Researcher: The target is the RNA-directed DNA polymerase from mobile element jockey, from Smittium culicis.

Target sequence: MGISLIPTIIKLLAKIVATKLAAIDIKYKLIAKEQAGFRNFEECVAQATTLYEFARRRKIKNLQTWICFVDYSKAYDRVPHMALTHKLLSIGIGGKLLNVISGMYYDPKISVRINDEISESSEYHCGVRQGCPTSPILFDLYINDIFSDVLGVGVPSIPNRISGLLYADDAVVLVDSAQNLQISLYVISTWSDAWEMAVNAFKCAIIAINYDDAVEMTLQRQTIRTADNYTYLSFIMNSK

Starting minibinder sequence: SRRLARRIRRVERRLNRHHAEAMAVDRRLIASDGDSEDDAADEARFRELGRLLREDVRELRRLREERDRQ

Folding the sequences together gives this model.
């Protein structure tokens, strides 16, 4: 049984696991409806349009809307495997399926083959492989609760408050005041620290609608400033 | 209701107190050289304030959703 066949078998196993996780998500609705990452281009357009529509509806009502675009540095490479396992267990993914997922990441030979970009198998303790069929849904499950404790905004004609939008590792926070934004950024800072996600503040931005002054806020002890515009999923968002 | 409105205001005041302390701790951590025992205490306090903010936000969201259904 040649080691040259292992990559093909592992990729098939990864596809089977991804299919099973997708089925579980459909049945139990694990991934938030606001997450559109790792989907086709039409879902990317839909997500950007959704953000624009939320902002537009509030602007027409002359409401302040504070939007923070959060960017994570090397998000896929930084997911600790122990933390991923813990999070999967906490949402009810356990037993044989968790054992298979754990084997894919904790077995050094399997881990190297799944994560071709990480060549040091004995030191591989974090990251999900971008080319692996399981990595998109695993990442979506990993980041899924980032907005659980964000105040959010009310949007006209939408019954539930909206805290944010997700497109893979691109997180967008929506709140109704500068103070509520900083509070939410502190909550997200502690979430990011706990799950070992590092903010890239240089790529973050705050868009404030119906508020004229520039402001400065912090996220993971890094400064983020208001901007007049920001490109979100290839679409330009602006404060006007 | 008046009772619901009072509960919302109480939670908002608690949230504001936790926010003010979090901001003060954050400012100390940003200003620090990163090599004192005071930094370890401030980091621990900031984590705890993150938990407290999360609890306050969770309760405030619940109460505001209840209000909006009325």
């Amino acid at each position: 049984m040649g080691i040259s066949l292992i990559p093909t078998i592992i990729k098939l196993l990864a596809k089977i696991v991804a299919t099973k996780l997708a089925a579980i998500d459909i049945k139990y609705k694990l991934i938030a409806k606001e997450q559109a990452g790792f989907r086709n281009f039409e879902e990317c357009v839909a997500q950007a349009t959704t953000l624009y529509e939320f902002a537009r509806r509030r602007k027409i009502k002359n409401l302040q809307t504070w939007i923070c675009f959060v960017d994570y540095s090397k998000a896929y490479d930084r997911v600790p495997h122990m933390a991923l396992t813990h999070k999967l267990l906490s949402i009810g993914i356990g037993g044989k399926l968790l054992n298979v997922i754990s084997g894919m990441y904790y077995d050094p030979k399997i881990s190297v083959r799944i994560n071709d970009e990480i060549s040091e198998s004995s030191e591989y303790h974090c990251g999900v492989r971008q080319g692996c069929p399981t990595s998109p849904i695993l990442f979506d499950l990993y980041i899924n609760d980032i907005f659980s404790d964000v105040l959010g905004v009310g949007v006209p004609s939408i019954p539930n408050r909206i805290s944010g939008l997700l497109y893979a590792d691109d997180a967008v926070v929506l709140v109704d005041s500068a103070q509520n934004l900083q509070i939410s950024l502190y909550v997200i800072s502690t979430w990011s620290d706990a799950w070992e996600m590092a903010v890239n503040a240089f790529k973050c931005a705050i868009i404030a609608i119906n508020y004229d002054d520039a402001v400065e806020m912090t996220l993971q002890r890094q400064t983020i400033r208001t901007a007049d515009n920001y490109t979100y999923l290839s679409f330009i968002m602006n404060s006007k | 209701s008046r009772r619901l409105a009072r509960r919302i205001r109480r939670v908002e005041r608690r949230l504001n107190r936790h926010h003010a302390e979090a901001m003060a701790v954050d400012r100390r951590l940003i200003a620090s050289d990163g090599d004192s025992e005071d930094d370890a205490a401030d980091e621990a306090r900031f984590r705890e304030l993150g938990r407290l903010l999360r609890e306050d936000v969770r309760e405030l969201r619940r109460l505001r959703e209840e209000r909006d259904r009325q």

Modeller: Every structure and binding outcome discussed here is a computational prediction, not a measurement.

Researcher: The first step is Arg61 to Lys, in the binder's second helix. The arginine hydrogen-bonds to the backbone of target Ser148 and Val150 and rests against Leu151. What happens?

Modeller: Predicted binding is stronger, so Lys61 enters the running best. It keeps both backbone bonds and leaves Leu151, while binder Arg64 no longer sits near target Arg161. Relief of that charge repulsion may contribute, or a smaller side chain may simply fit better.

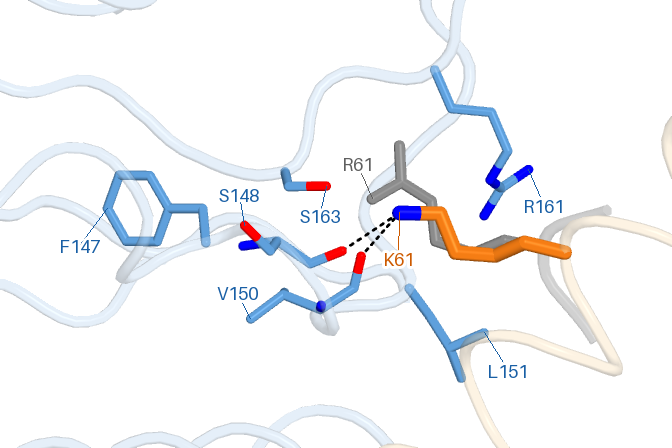
Arg61 to Lys, with the old side chain gray, the new one orange and target residues, including Ser148, Val150 and Leu151, blue. Only one of the repeated predictions is pictured each time, with dashes for its possible hydrogen bonds; the text follows the consensus of the predictions, so the two can differ.

Researcher: In the same helix, Gly50 only grazes target Thr190. What about Gly50 to His?

Modeller: That is computed to be strongly unfavorable, and glycine stays. Histidine lies against target Tyr186, and although some contacts form elsewhere, binder Met23 loses Tyr186 and binder Ile30 loses target Thr218 and Arg221. The rigid ring may push the first helix out of place.

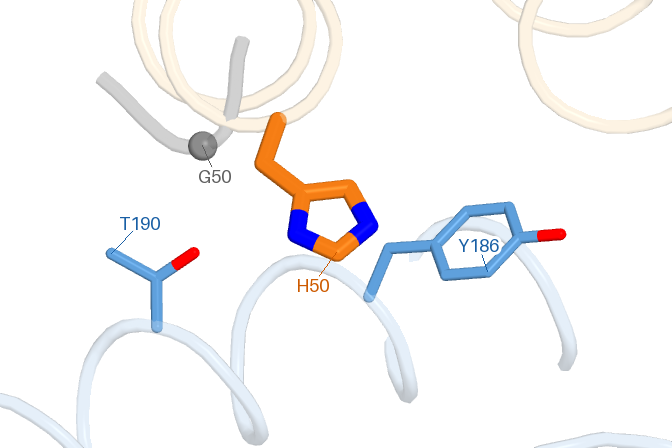
Gly50 to His, with target Tyr186 and Thr190.

Researcher: Leu29, in the binder's first helix, leans on target Arg221. How does Leu29 to Met fare?

Modeller: Predicted binding is weaker, so the substitution is dropped. Methionine still touches Arg221, and the contacts don't explain the difference.

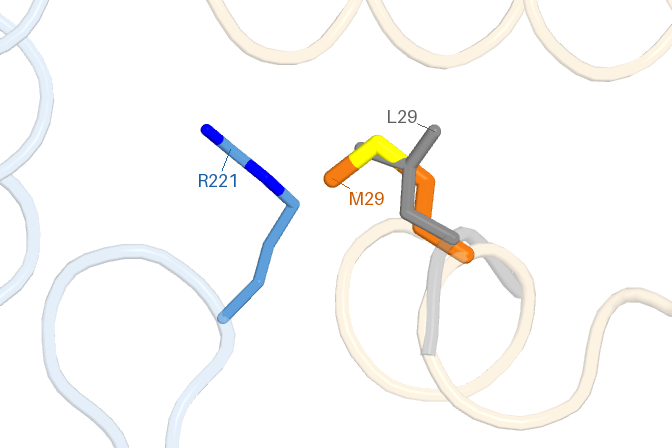
Leu29 to Met, with target Arg221.

Researcher: And Leu29 to Glu, beside that same target arginine?

Modeller: Predicted binding is much weaker, and leucine stays. Despite its opposite charge, glutamate hardly reaches Arg221. Binder Ile30 loses its target contacts and binder Phe46 leaves target Thr190, which a new salt bridge from binder Arg54 to target Asp149 doesn't offset. This site probably suits nonpolar packing against the arginine more than charge pairing.

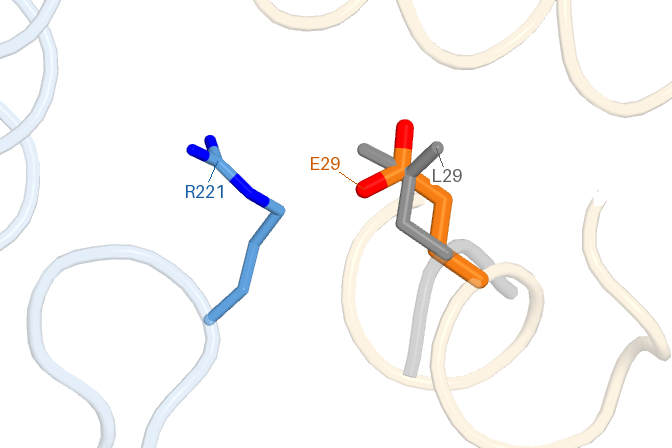
Leu29 to Glu, with target Arg221.

Researcher: Ala22, also in the first helix, sits against target Tyr186. What does Ala22 to Pro do?

Modeller: It is computed to be highly unfavorable and is discarded. The binder can no longer be placed reliably on the target. The spot may have room only for something like alanine, and proline also tends to disrupt helices.

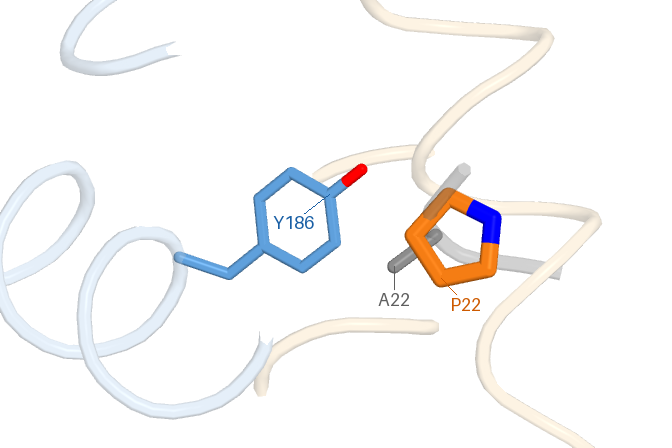
Ala22 to Pro, with target Tyr186.

Researcher: In the second helix, Leu60 now just brushes target Leu151. What comes of Leu60 to Ile?

Modeller: Predicted binding is about the same, so leucine remains. Isoleucine makes fuller contact with Leu151, but binder Arg64 again approaches target Arg161. The two effects may cancel.

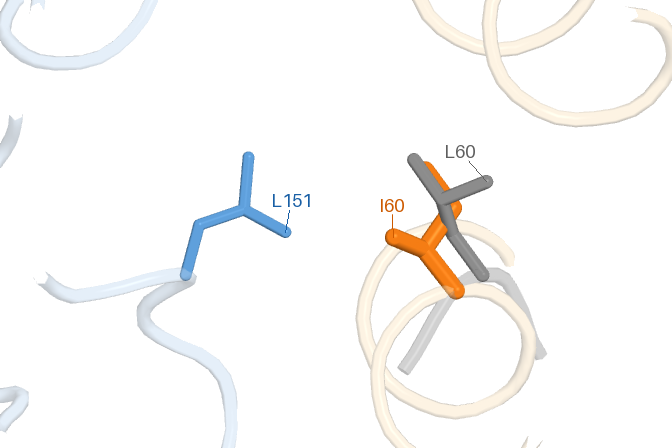
Leu60 to Ile, with target Leu151.

Researcher: Asp26, in the first helix, hydrogen-bonds to target Tyr186 and Thr218 and also presses against the tyrosine. What about Asp26 to Phe?

Modeller: Predicted binding is far weaker, and aspartate is kept. No trustworthy bound arrangement emerges. Phenylalanine's side chain cannot make those hydrogen bonds, and its bulk probably crowds the site.

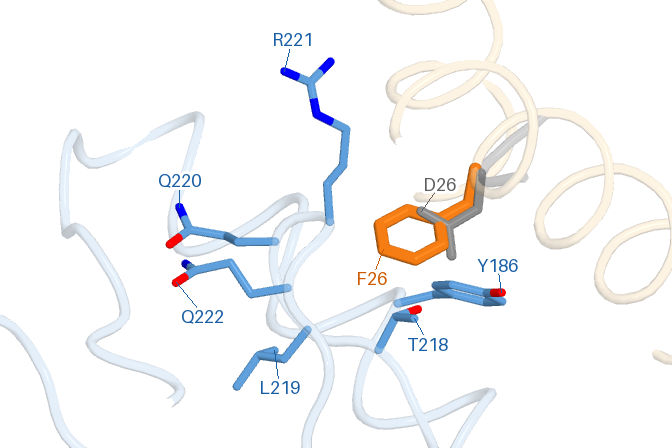
Asp26 to Phe, laid onto the earlier design's pose, with target residues including Tyr186, Thr218 and Arg221.

Researcher: A turn further along, binder Ile30 contacts target Thr218 and Arg221. How does Ile30 to Trp compare?

Modeller: It is computed to be very unfavorable, leaving the running best as it is. The binder's placement becomes too uncertain to read contacts from. The large indole ring plausibly overfills the space that isoleucine occupies.

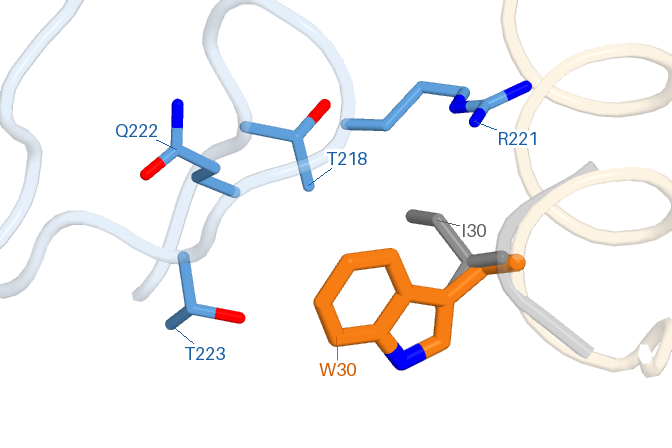
Ile30 to Trp, overlaid on the earlier design's pose, with target Thr218, Arg221, Gln222 and Thr223.

Researcher: Back at binder Ala22, whose methyl group meets target Tyr186, what happens with Ala22 to Lys?

Modeller: Predicted binding is much weaker, so alanine stays. Again there is no dependable model of the complex. Lysine is comfortable in helices, so this result and the proline one together suggest limited room beside the tyrosine.

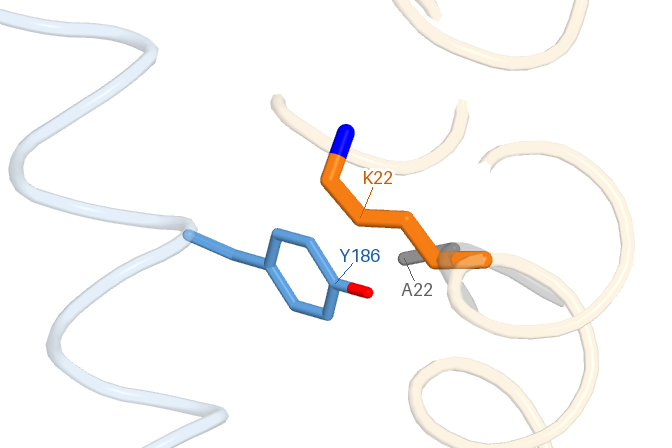
Ala22 to Lys, with target Tyr186.

Researcher: Arg64, late in the second helix, has only a glancing contact with target Leu151. What does Arg64 to Leu give?

Modeller: This step is computed to be favorable, and Leu64 joins Lys61 in the running best. The leucine only skims target Leu151 and Arg161, but binder Leu60 settles against Leu151. Binder Lys61 trades its bond to target Ser148 for one to Ser163, and binder Met23 loses target Tyr186. The likely benefit is removing a positive charge from the neighborhood of Arg161.

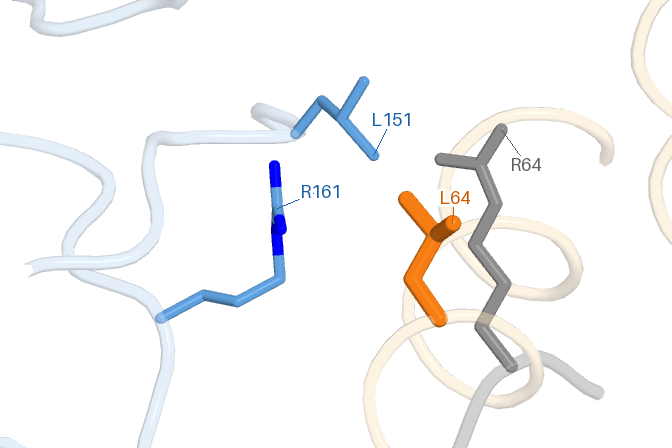
Arg64 to Leu, with target Leu151 and Arg161.

Researcher: His19, in the first helix, currently lies against Gln179, Gln182 and Ile183 on a target helix. What about His19 to Phe?

Modeller: Predicted binding is stronger, and Phe19 is carried forward. It keeps those contacts and adds target Tyr186, which binder Met23 also regains. A nonpolar side chain probably matches the surface of Ile183 and Tyr186 better than polar histidine does.

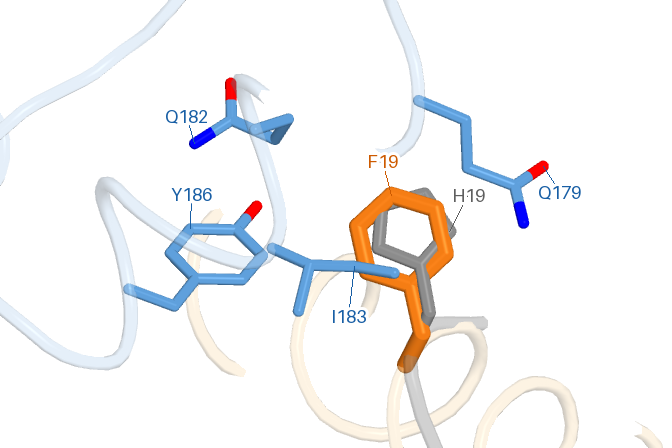
His19 to Phe, with target Gln179, Gln182, Ile183 and Tyr186.

Researcher: Binder Gly50 still scarcely meets target Thr190. How does Gly50 to Gln turn out?

Modeller: Predicted binding is essentially unchanged, so glycine remains. Glutamine hydrogen-bonds to Thr190 and the backbone of target Tyr186, and binder Asp26 gains a salt bridge with target Arg221. However, binder Phe46 loses Thr190 and binder Arg67 nears target Arg161, possibly offsetting the gains. Flexible glutamine seems easier to accommodate here than histidine's ring.

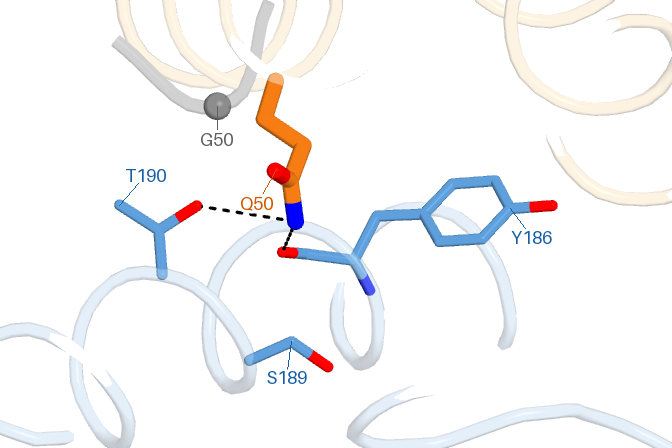
Gly50 to Gln, with target Tyr186, Ser189 and Thr190.

Researcher: With binder Leu60 now resting on target Leu151, what does Leu60 to Tyr do?

Modeller: It is computed to be neutral and isn't adopted. Tyrosine touches Leu151 as well. Taken with the isoleucine result, this suggests that several side-chain shapes can supply that contact.

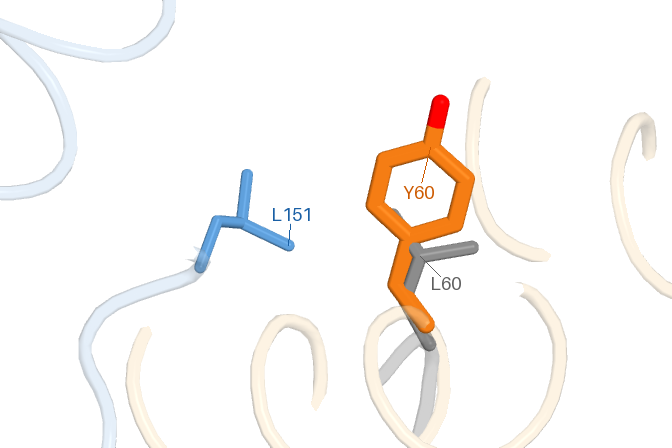
Leu60 to Tyr, with target Leu151.

Researcher: Glu65, in the second helix, lies alongside target Arg161. What about Glu65 to Leu?

Modeller: Predicted binding hardly moves, and glutamate stays. Leucine gives up Arg161 and lightly touches target Asn160, while binder Lys61 regains its backbone bond to target Ser148 and nestles against Val150. Either these changes balance or the glutamate contributes little.

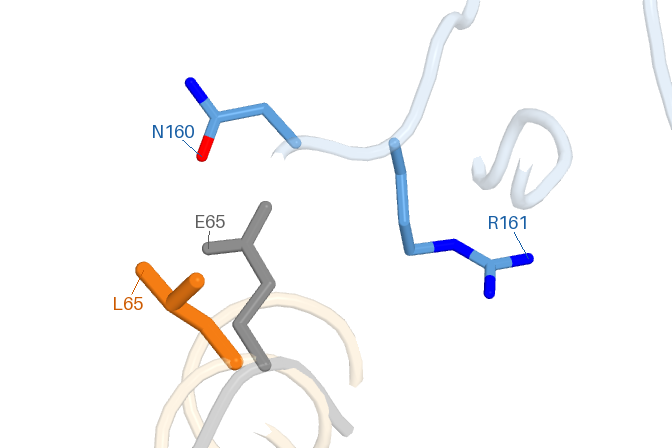
Glu65 to Leu, with target Asn160 and Arg161.

Researcher: Binder Lys61 hydrogen-bonds to target Ser163 and the backbone of Val150. What follows from Lys61 to Thr?

Modeller: Predicted binding is about level with the running best, which keeps lysine. Threonine loses both bonds and only grazes target Leu151, and binder Leu60 loses its contact there. Those bonds therefore look dispensable, and the earlier gain at position 61 may owe more to removing arginine than to anything lysine adds.

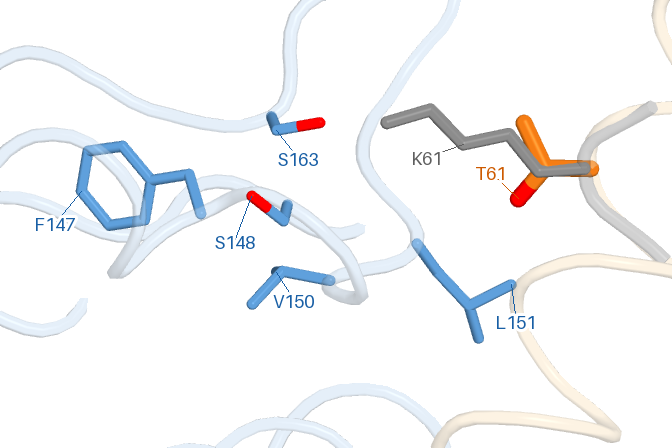
Lys61 to Thr, with target residues including Val150, Leu151 and Ser163.

Researcher: Binder Phe19 covers target Gln179, Gln182, Ile183 and Tyr186. How does Phe19 to Leu fare?

Modeller: The substitution is computed to be roughly neutral, so phenylalanine stays. Leucine holds all those contacts except Gln182, and binder Arg58 adds packing against target Asp149. Nonpolar coverage seems to matter here more than an aromatic ring.

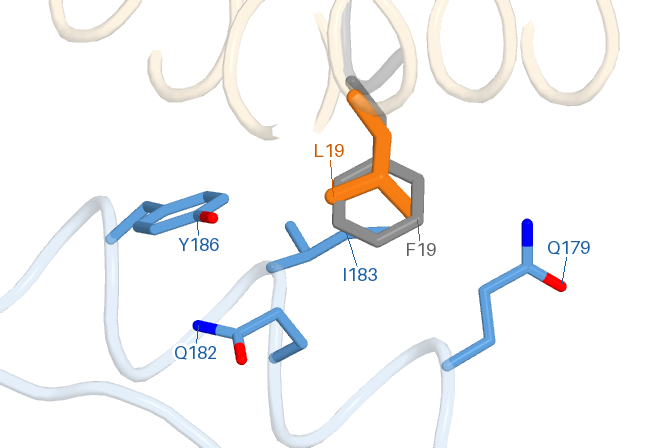
Phe19 to Leu, with target Gln179, Gln182, Ile183 and Tyr186.

Researcher: Which design is best overall?

Modeller: The one combining Arg61 to Lys, Arg64 to Leu and His19 to Phe. Its predicted binding is much stronger than the starting design's, and its interface is modelled with confidence.

Final sequence: SRRLARRIRRVERRLNRHFAEAMAVDRRLIASDGDSEDDAADEARFRELGRLLREDVRELKRLLEERDRQ

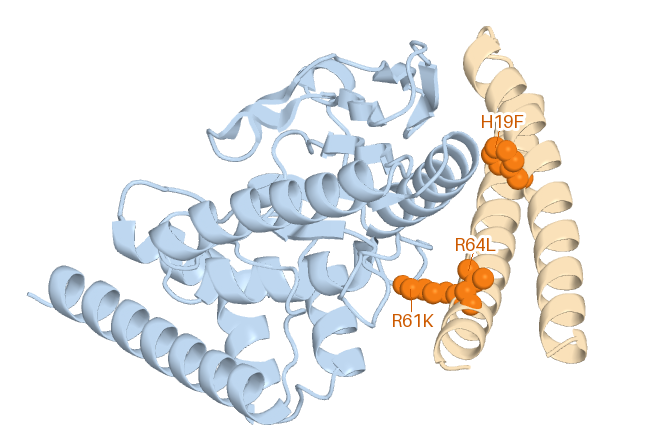
The whole final complex, with the target pale blue, the binder pale orange and the side chains that differ from the start as orange spheres.

Researcher: What does this target want from a binder?

Modeller: The predictions favor a close fit around the target helix bearing Ile183 and Tyr186. On the binder, that means a sizable nonpolar residue at 19, either Phe or Leu, a small Ala at 22, and Asp at 26 to hydrogen-bond with target Tyr186 and Thr218. They also favor the branched nonpolar binder residues Leu29 and Ile30 against target Arg221.

The binder's second helix adds Phe46 and Leu53 on target Tyr186, Val57 on the target loop from Asp149 to Leu151, and Arg58 in a salt bridge with Asp149, though no substitution tests these. Its far end is more tolerant: Leu, Ile or Tyr serves at 60, Lys or Thr at 61, and Glu or Leu at 65.

The predictions argue against arginine at binder positions 61 and 64, near target Arg161. They also disfavor Pro or Lys at 22, Met or Glu at 29, and the rings of Phe at 26, Trp at 30 and His at 50. Extra hydrogen bonds alone don't ensure stronger predicted binding, and preserving the first helix's fit appears to matter more.